# Mutations in a minibinder against a Labrys cyclic nucleotide-binding domain-containing protein

The target, a cyclic nucleotide-binding domain-containing protein from Labrys (possibly one domain of it): MALEDDMALLERVALFRTMDRDALRLLAFSSETRRLRAGDTLFRKDDISEYGFVVASGAITLIDDDVATAIVGPGTLIGEMALLSETRRPTTAIAREASVVLRVSRQMFRRTLEEYPATAARIADEVRRRVQDMSSELAGVKDRLRRIGIDHHDEES

The starting minibinder, 69 residues long: MTNAEKRAVEKAILALLQDRLAIANIFLDIVSFLVDDVGGQEDLYKFREDLVNGFEETIQTIEDWLANN

Predicted complex (target, then binder):
């Protein structure tokens, strides 16, 4: 695929969208196109992760304990946590149909952020916003627990 | 809600919170990697402490309820 096509694909992913153009170009240049036939396995549950994958075309089924938990298509990043930290794959990923993915290495992602501090700052802001969303979710859970937990019947009666 | 239904809801929420805490710790490790200055690291440490304590307190509340019901 042409480098500009790879860059355009990466820009569809929220995590990458705010990257400086030169940083995005470096990431795209270091990325690898992989072609999959229907039924091909991209990775298996419990594999140690080193890569994320952005779907360029086709569809990938994510399976946990023999249950399909999601089907994802073009513009979706599979394994975002794998780019950010060494983790074990939580699911098995299998091509549902003929598919093309762009393989992005954690090592090159980290190197790109080290070389482009403005991009690193923007990525940190995005990740911080996601953590803030979790704080808001926790607050909502606390409210629901108050309404239905042990203290719930004492307060509502 | 019956007690059995309340237990099922509480167990589901417990599993969700444990998953969210694990993800939050990974995200905070990532931010720590990206923040390169001492002042930023201190701010992150305080934020992390507050967030993690909030999750752990809520998890403990659910675990205590489940142990007694």

The site is largely helical. It offers nonpolar side chains such as Leu84, Leu113, Val127, Val131, Met134 and Leu145, charged ones such as Arg110, Arg128 and Glu137, and a loop running from Gly149 to His153. The binder has two helices, and every residue discussed with a number above 69 belongs to the target. The structures and effects on binding are computed, so they are plausible estimates and not measurements.

Each design is compared with the parent sequence, the best one up to that point.

## Glutamate 10 to glycine

Mutating glutamate 10 to glycine, in the binder's first helix, is expected to help. The starting binder cannot be placed reliably on the target, so there are no earlier contacts to compare. Gly10 only grazes target Ile150, suggesting that the benefit lies in removing a larger, charged side chain from a nonpolar neighborhood. The mutation is carried forward.

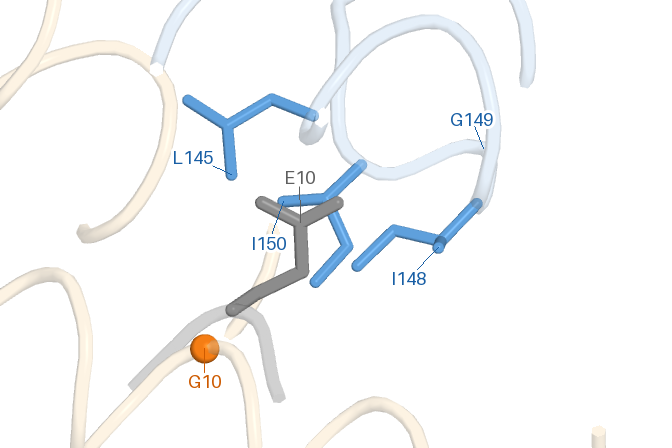
Glutamate 10 to glycine near target Leu145, Ile148 and Ile150, with the old side chain gray, the new residue orange and the target's residues blue. Throughout, dashed lines are the polar contacts of just the one model drawn; the text follows the consensus of the predictions, so the two can differ.

## Lysine 6 to tryptophan

The design with lysine 6 changed to tryptophan comes out behind in the prediction. Lys6 donates a hydrogen bond to the backbone of target Ile148, whereas the indole only rests against that residue. Binder Met1 and Val9 also lose touch with Ile148, so the bulky ring may unsettle this end of the helix. Lys6 stays.

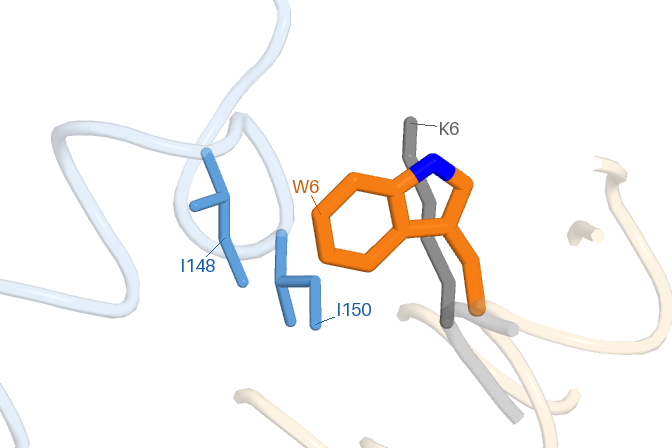
Lysine 6 to tryptophan beside target Ile148 and Ile150.

## Glycine 10 to serine and phenylalanine 27 to leucine

Together, glycine 10 to serine and phenylalanine 27 to leucine are predicted to be tolerated. Serine, like glycine, scarcely reaches target Ile150. Leu27 keeps the ring's contacts with target Met81, Val127 and Val131 but gives up Leu84, Arg130 and Met134. Neither mutation is tested alone, and the parent sequence stands.

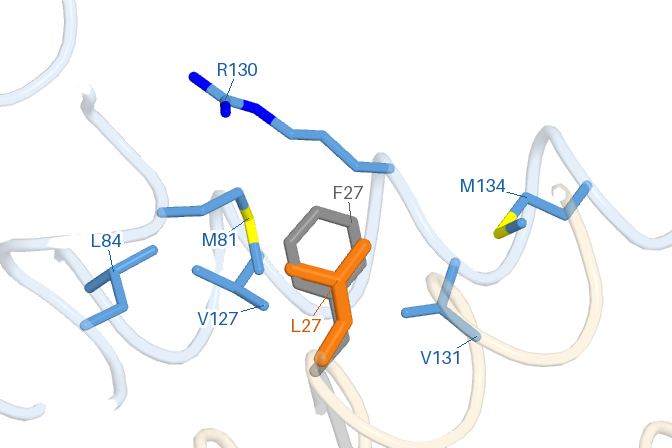
Phenylalanine 27 to leucine among target Met81, Val127, Val131 and Met134.

## Isoleucine 30 to phenylalanine

Changing isoleucine 30 to phenylalanine brings a large predicted gain. From the first helix, Ile30 reaches only target Leu84. Phe30 keeps that contact and extends to Phe109, Leu113, Ile123 and Val127, probably filling a hydrophobic pocket that the shorter, branched side chain leaves open. This design becomes the parent sequence.

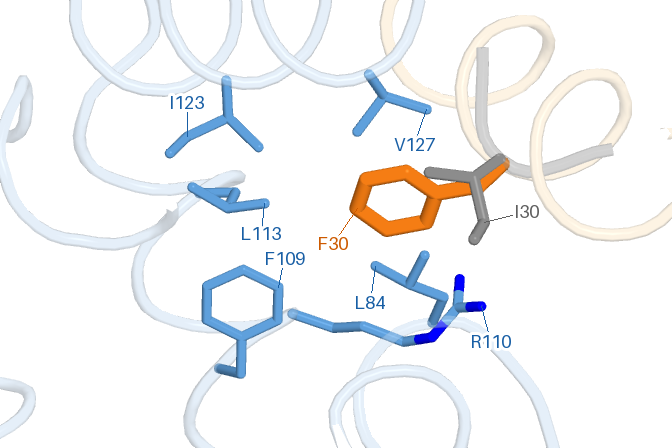
Isoleucine 30 to phenylalanine with target Leu84, Phe109, Leu113, Ile123 and Val127.

## Phenylalanine 27 to tyrosine and phenylalanine 55 to leucine

Combining phenylalanine 27 to tyrosine with phenylalanine 55 to leucine gives a better predicted binder. Tyr27 touches the same target residues as before, and Leu55, on the second helix, still meets Leu138. Elsewhere, binder Ile26 reaches target Thr87, and Asp29 gains a hydrogen bond to Ser85 and a salt bridge with Arg110. The benefit cannot be assigned to either mutation, and both are kept.

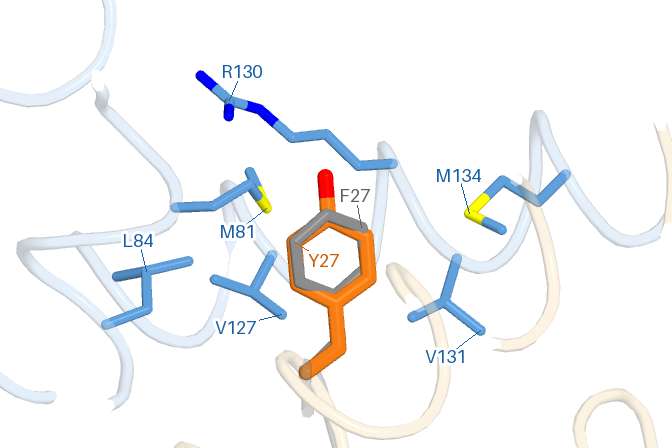
Phenylalanine 27 to tyrosine among target Met81, Leu84, Val127, Arg130 and Met134.

## Leucine 55 to tyrosine

Leucine 55 to tyrosine leaves the prediction about level. Either side chain lies against target Leu138, and the larger ring finds no further partner, which suggests that leucine already supplies the useful nonpolar surface. Leu55 remains.

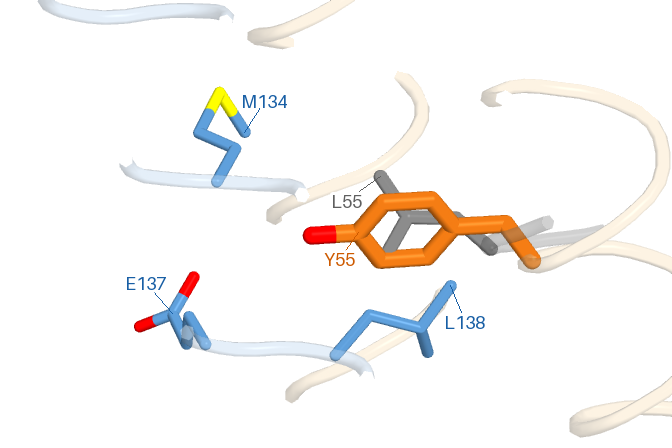
Leucine 55 to tyrosine near target Met134, Glu137 and Leu138.

## Isoleucine 62 to tyrosine

Isoleucine 62 to tyrosine is predicted to be severely damaging. Ile62, late in the second helix, sits against target Leu145. Tyrosine retains that contact, reaches Ile150 and hydrogen-bonds to Asp151, while distant binder Asp29 loses its polar links. The added local contacts do not explain the loss, though accommodating the long ring may shift the binder. Ile62 is retained.

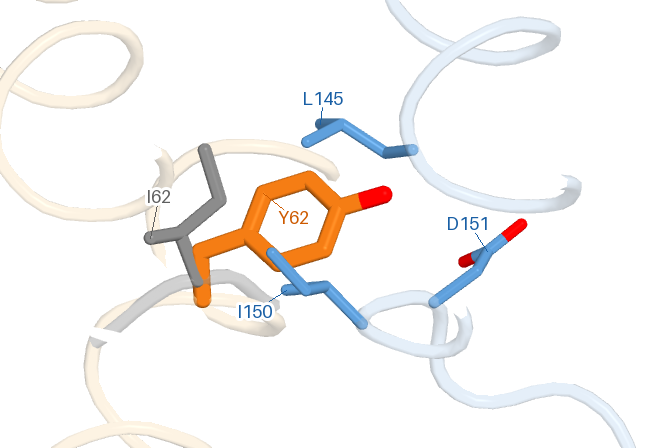
Isoleucine 62 to tyrosine with target Leu145, Ile150 and Asp151.

## Valine 9 to asparagine

Little change is expected from mutating valine 9 to asparagine. Asn9 preserves valine's contact with target Ile148, and its amide adds a hydrogen bond to Arg144. Such a bond may do little more than replace bonds to water. The mutation is not adopted.

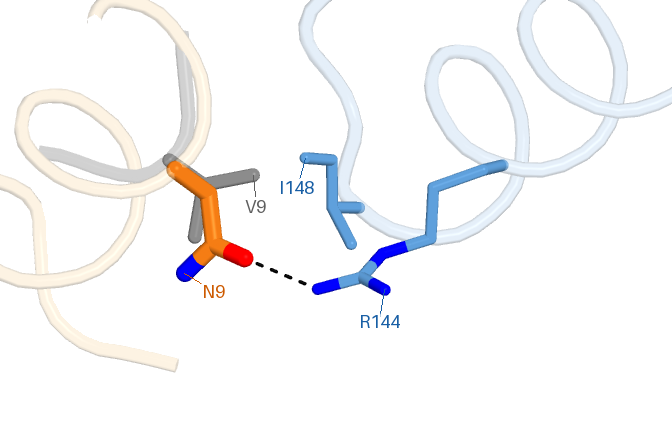
Valine 9 to asparagine beside target Arg144 and Ile148.

## Tryptophan 65 to isoleucine

With tryptophan 65 changed to isoleucine, the design comes out far behind in the prediction. Near the binder's C terminus, Trp65 hydrogen-bonds to the backbone of target Gly149 and lies against Ile150 and His152. Isoleucine touches Ile150 and Asp151 but has no side-chain donor. An altered fit against this loop may contribute to the loss, and Trp65 stays.

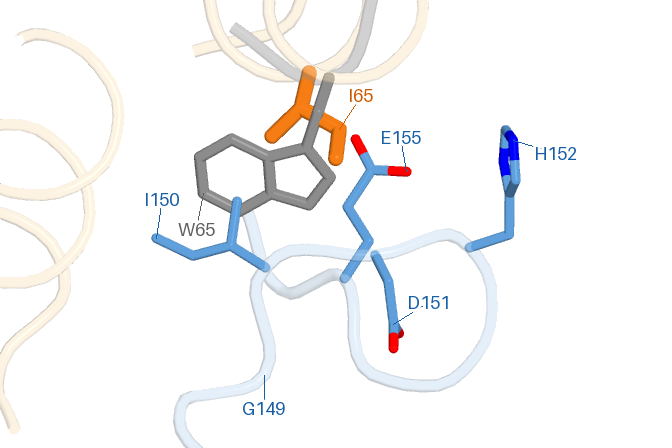
Tryptophan 65 to isoleucine with target Gly149, Ile150, Asp151 and His152.

## Isoleucine 23 to valine and aspartate 29 to asparagine

The pairing of isoleucine 23 to valine with aspartate 29 to asparagine is predicted to be tolerated. Val23 keeps target Met134 and adds Met81. Neutral Asn29 has no lasting partner, giving up both Ser85 and Arg110. Those polar links thus appear dispensable, unless the new packing compensates. The parent sequence is unchanged.

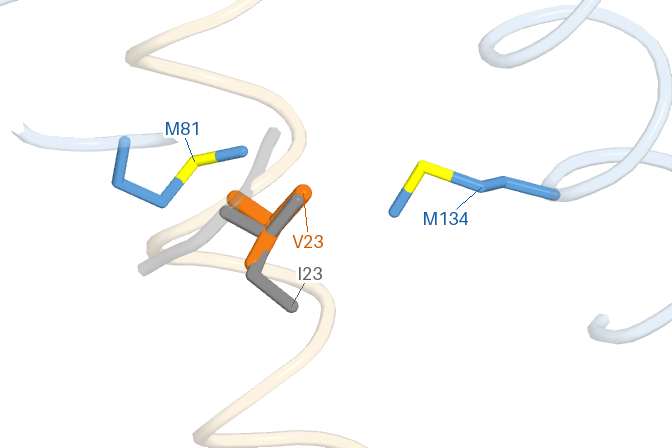
Isoleucine 23 to valine near target Met81 and Met134.

## Tyrosine 27 to aspartate

Mutating tyrosine 27 to aspartate yields neither a predicted gain nor a loss. Of the ring's broad packing, only the contact with target Val127 survives, but the carboxylate forms a salt bridge with Arg130. Binder Gln41 also gains a hydrogen bond to target Arg128. These additions may offset the lost nonpolar surface. Tyr27 remains.

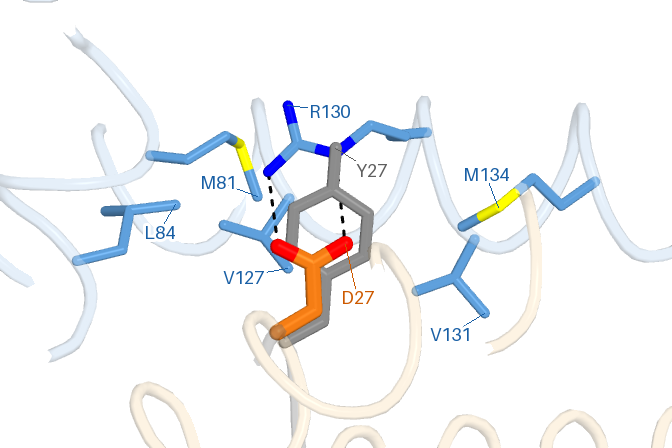
Tyrosine 27 to aspartate among target Met81, Val127, Arg130 and Met134.

## Arginine 20 to phenylalanine

Arginine 20 to phenylalanine is expected to hurt. From the middle of the first helix, both side chains lie along target Met134 and Glu137, but only arginine can pair with the glutamate's charge. Losing that salt bridge is a likely cause, and Arg20 is kept.

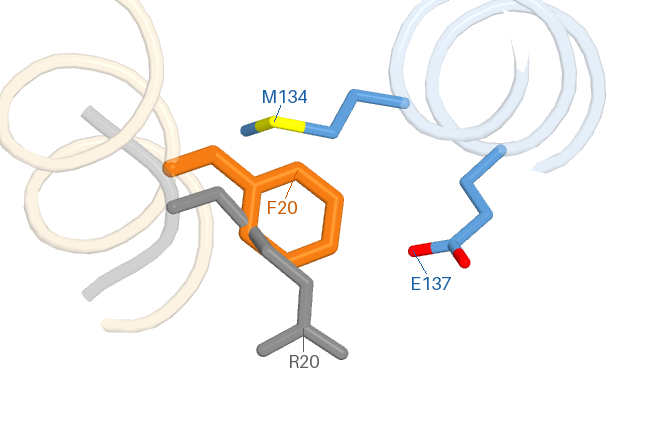
Arginine 20 to phenylalanine beside target Met134 and Glu137.

## Tryptophan 65 to leucine

Changing tryptophan 65 to leucine makes a poorer predicted binder, though the drop is smaller than with isoleucine. Leucine still touches target Ile150 and His152, but the bond to Gly149 disappears, as does that between binder Lys6 and target Ile148. The cost may reflect a wider loosening at this end of the interface. The parent sequence stands.

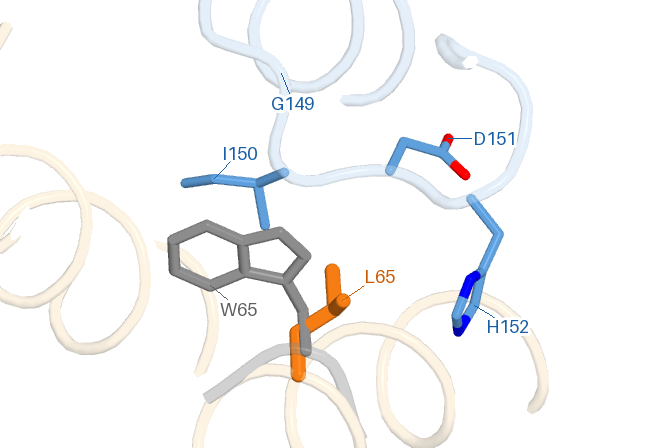
Tryptophan 65 to leucine with target Gly149, Ile150 and His152.

## Threonine 61 to asparagine

The design carrying threonine 61 to asparagine comes out about even in the prediction. Thr61, on the second helix, contacts target Asp151 and hydrogen-bonds to His153, whereas Asn61 merely brushes Asp151. These contacts near the target's tail seem to contribute little. Thr61 stays.

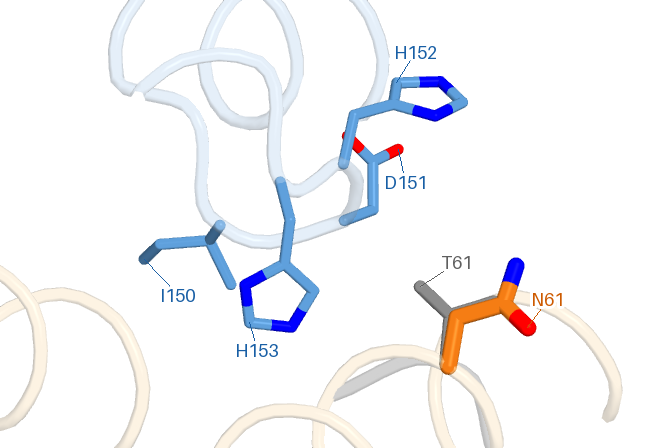
Threonine 61 to asparagine near target Asp151, His152 and His153.

## Leucine 51 to phenylalanine

A predicted loss follows from mutating leucine 51 to phenylalanine. Leu51 meets target Val131 and Met134 from the second helix, and the ring adds Ser135 and Leu138. Contacts along the binder's first helix also rearrange, so the extra bulk may alter how the binder sits, although the contacts do not settle the cause. Leu51 is retained.

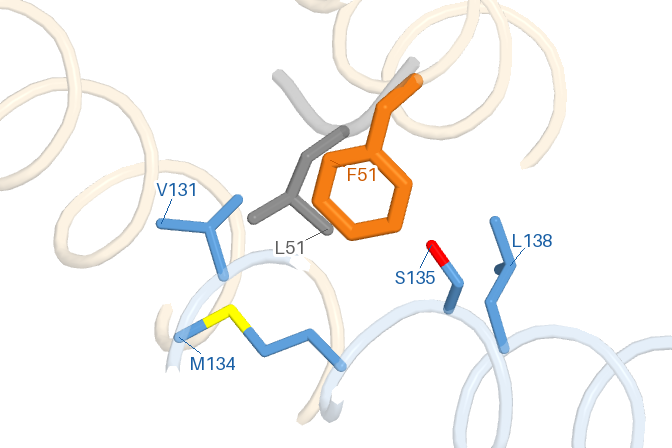
Leucine 51 to phenylalanine with target Val131, Met134, Ser135 and Leu138.

## Arginine 48 to threonine

Arginine 48 to threonine is predicted to be advantageous. Arg48, on the second helix, has no stable partner on the target, while Thr48 rests against Val131. Binder Gln41 and Leu44 also reach target Ala124, and Val38 meets Glu114. A short, uncharged side chain plausibly lets the region around the binder's turn settle closer. The mutation joins the parent sequence.

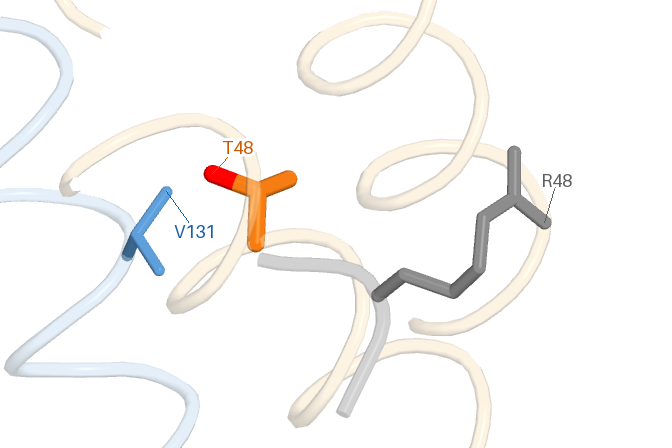
Arginine 48 to threonine beside target Val131, with the old binder superimposed on the new pose.

## Valine 9 to alanine

Shortening valine 9 to alanine is predicted to be tolerated. Valine's packing against target Ile148 dwindles to a light touch on Ile148 and Arg144, while binder Ile13 picks up Arg144. As with asparagine, the position appears permissive. Val9 remains.

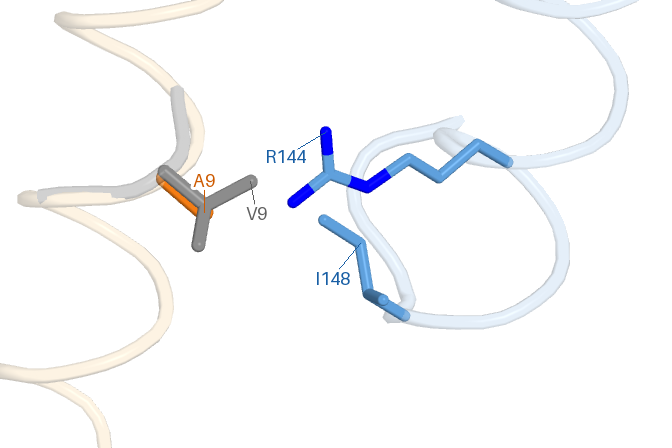
Valine 9 to alanine near target Arg144 and Ile148.

## Tryptophan 65 to valine

Tryptophan 65 to valine makes little difference to the prediction. Valine keeps target Ile150 and loses the hydrogen bond to Gly149, so that bond alone cannot explain the isoleucine and leucine results. The parent sequence now carries Thr48, and its Trp65 no longer touches His152, but the contacts do not clearly account for the contrast. Trp65 is kept.

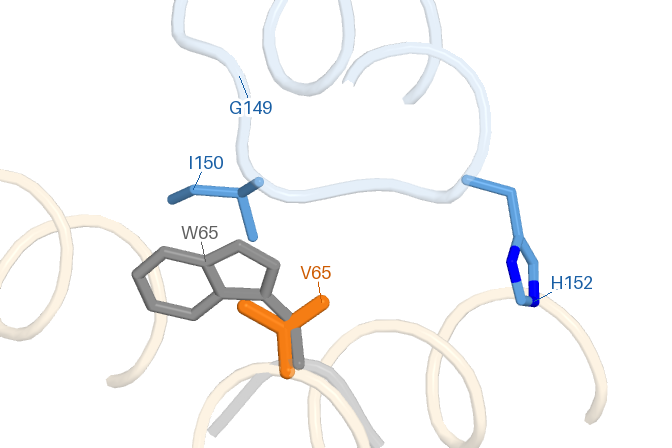
Tryptophan 65 to valine with target Gly149, Ile150 and His152.

## Aspartate 37 to lysine

Mutating aspartate 37 to lysine is expected neither to help nor to hurt. Asp37, near the end of the first helix, holds a negative charge close to target Glu114. Lysine removes that repulsion and keeps the contact but forms no salt bridge, and water may screen the charges in either case. The parent sequence is unchanged.

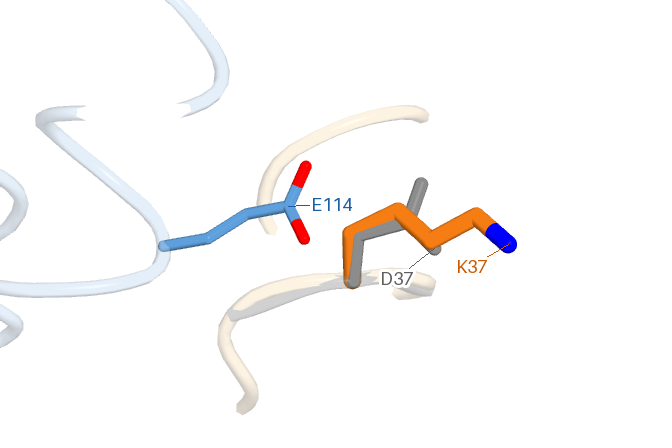
Aspartate 37 to lysine beside target Glu114.

## The resulting design

The best design of the series: MTNAEKRAVGKAILALLQDRLAIANIYLDFVSFLVDDVGGQEDLYKFTEDLVNGLEETIQTIEDWLANN

It differs from the start by Gly10, Tyr27, Phe30, Thr48 and Leu55. It comes out far ahead in the prediction, with a confidently modelled interface.

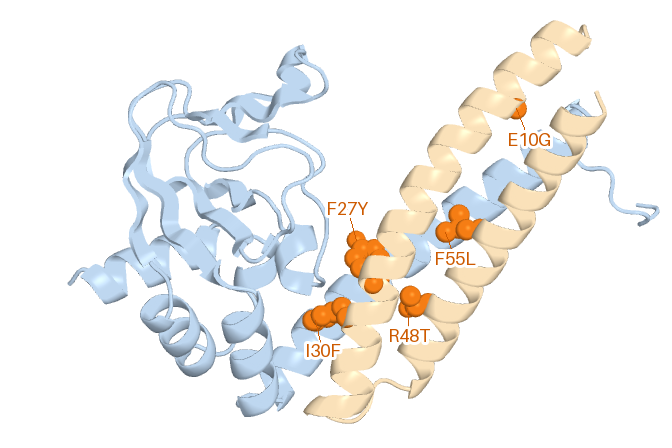
The whole final complex, with the target pale blue, the binder pale orange and the side chains that differ from the start as orange spheres.

## What this target wants from a binder

The predictions favor a long, mostly hydrophobic face built from both binder helices. The clearest preference is for phenylalanine at binder position 30, in the pocket lined by target Leu84, Phe109, Leu113, Ile123 and Val127. On the second helix they favor moderate aliphatic side chains: Leu51 against target Val131 and Met134, and Ile62 against Leu145. The aromatic replacements tried at those positions are expected to hurt despite touching more of the target, whereas position 55 accepts leucine or tyrosine against Leu138.

Small, uncharged residues are favored over glutamate at position 10 and arginine at position 48. Arg20, paired with target Glu137, and Lys6, bonded to the Ile148 backbone, are best not traded for aromatic rings. Tryptophan is the safest choice at position 65, where isoleucine and leucine are predicted to be damaging, although valine is tolerated in a later parent sequence.

Binder positions 9, 27, 37 and 61 allow more freedom. Position 27 accepts even aspartate despite tyrosine's extensive packing, so the breadth of a residue's contacts is by itself a poor guide to its predicted worth.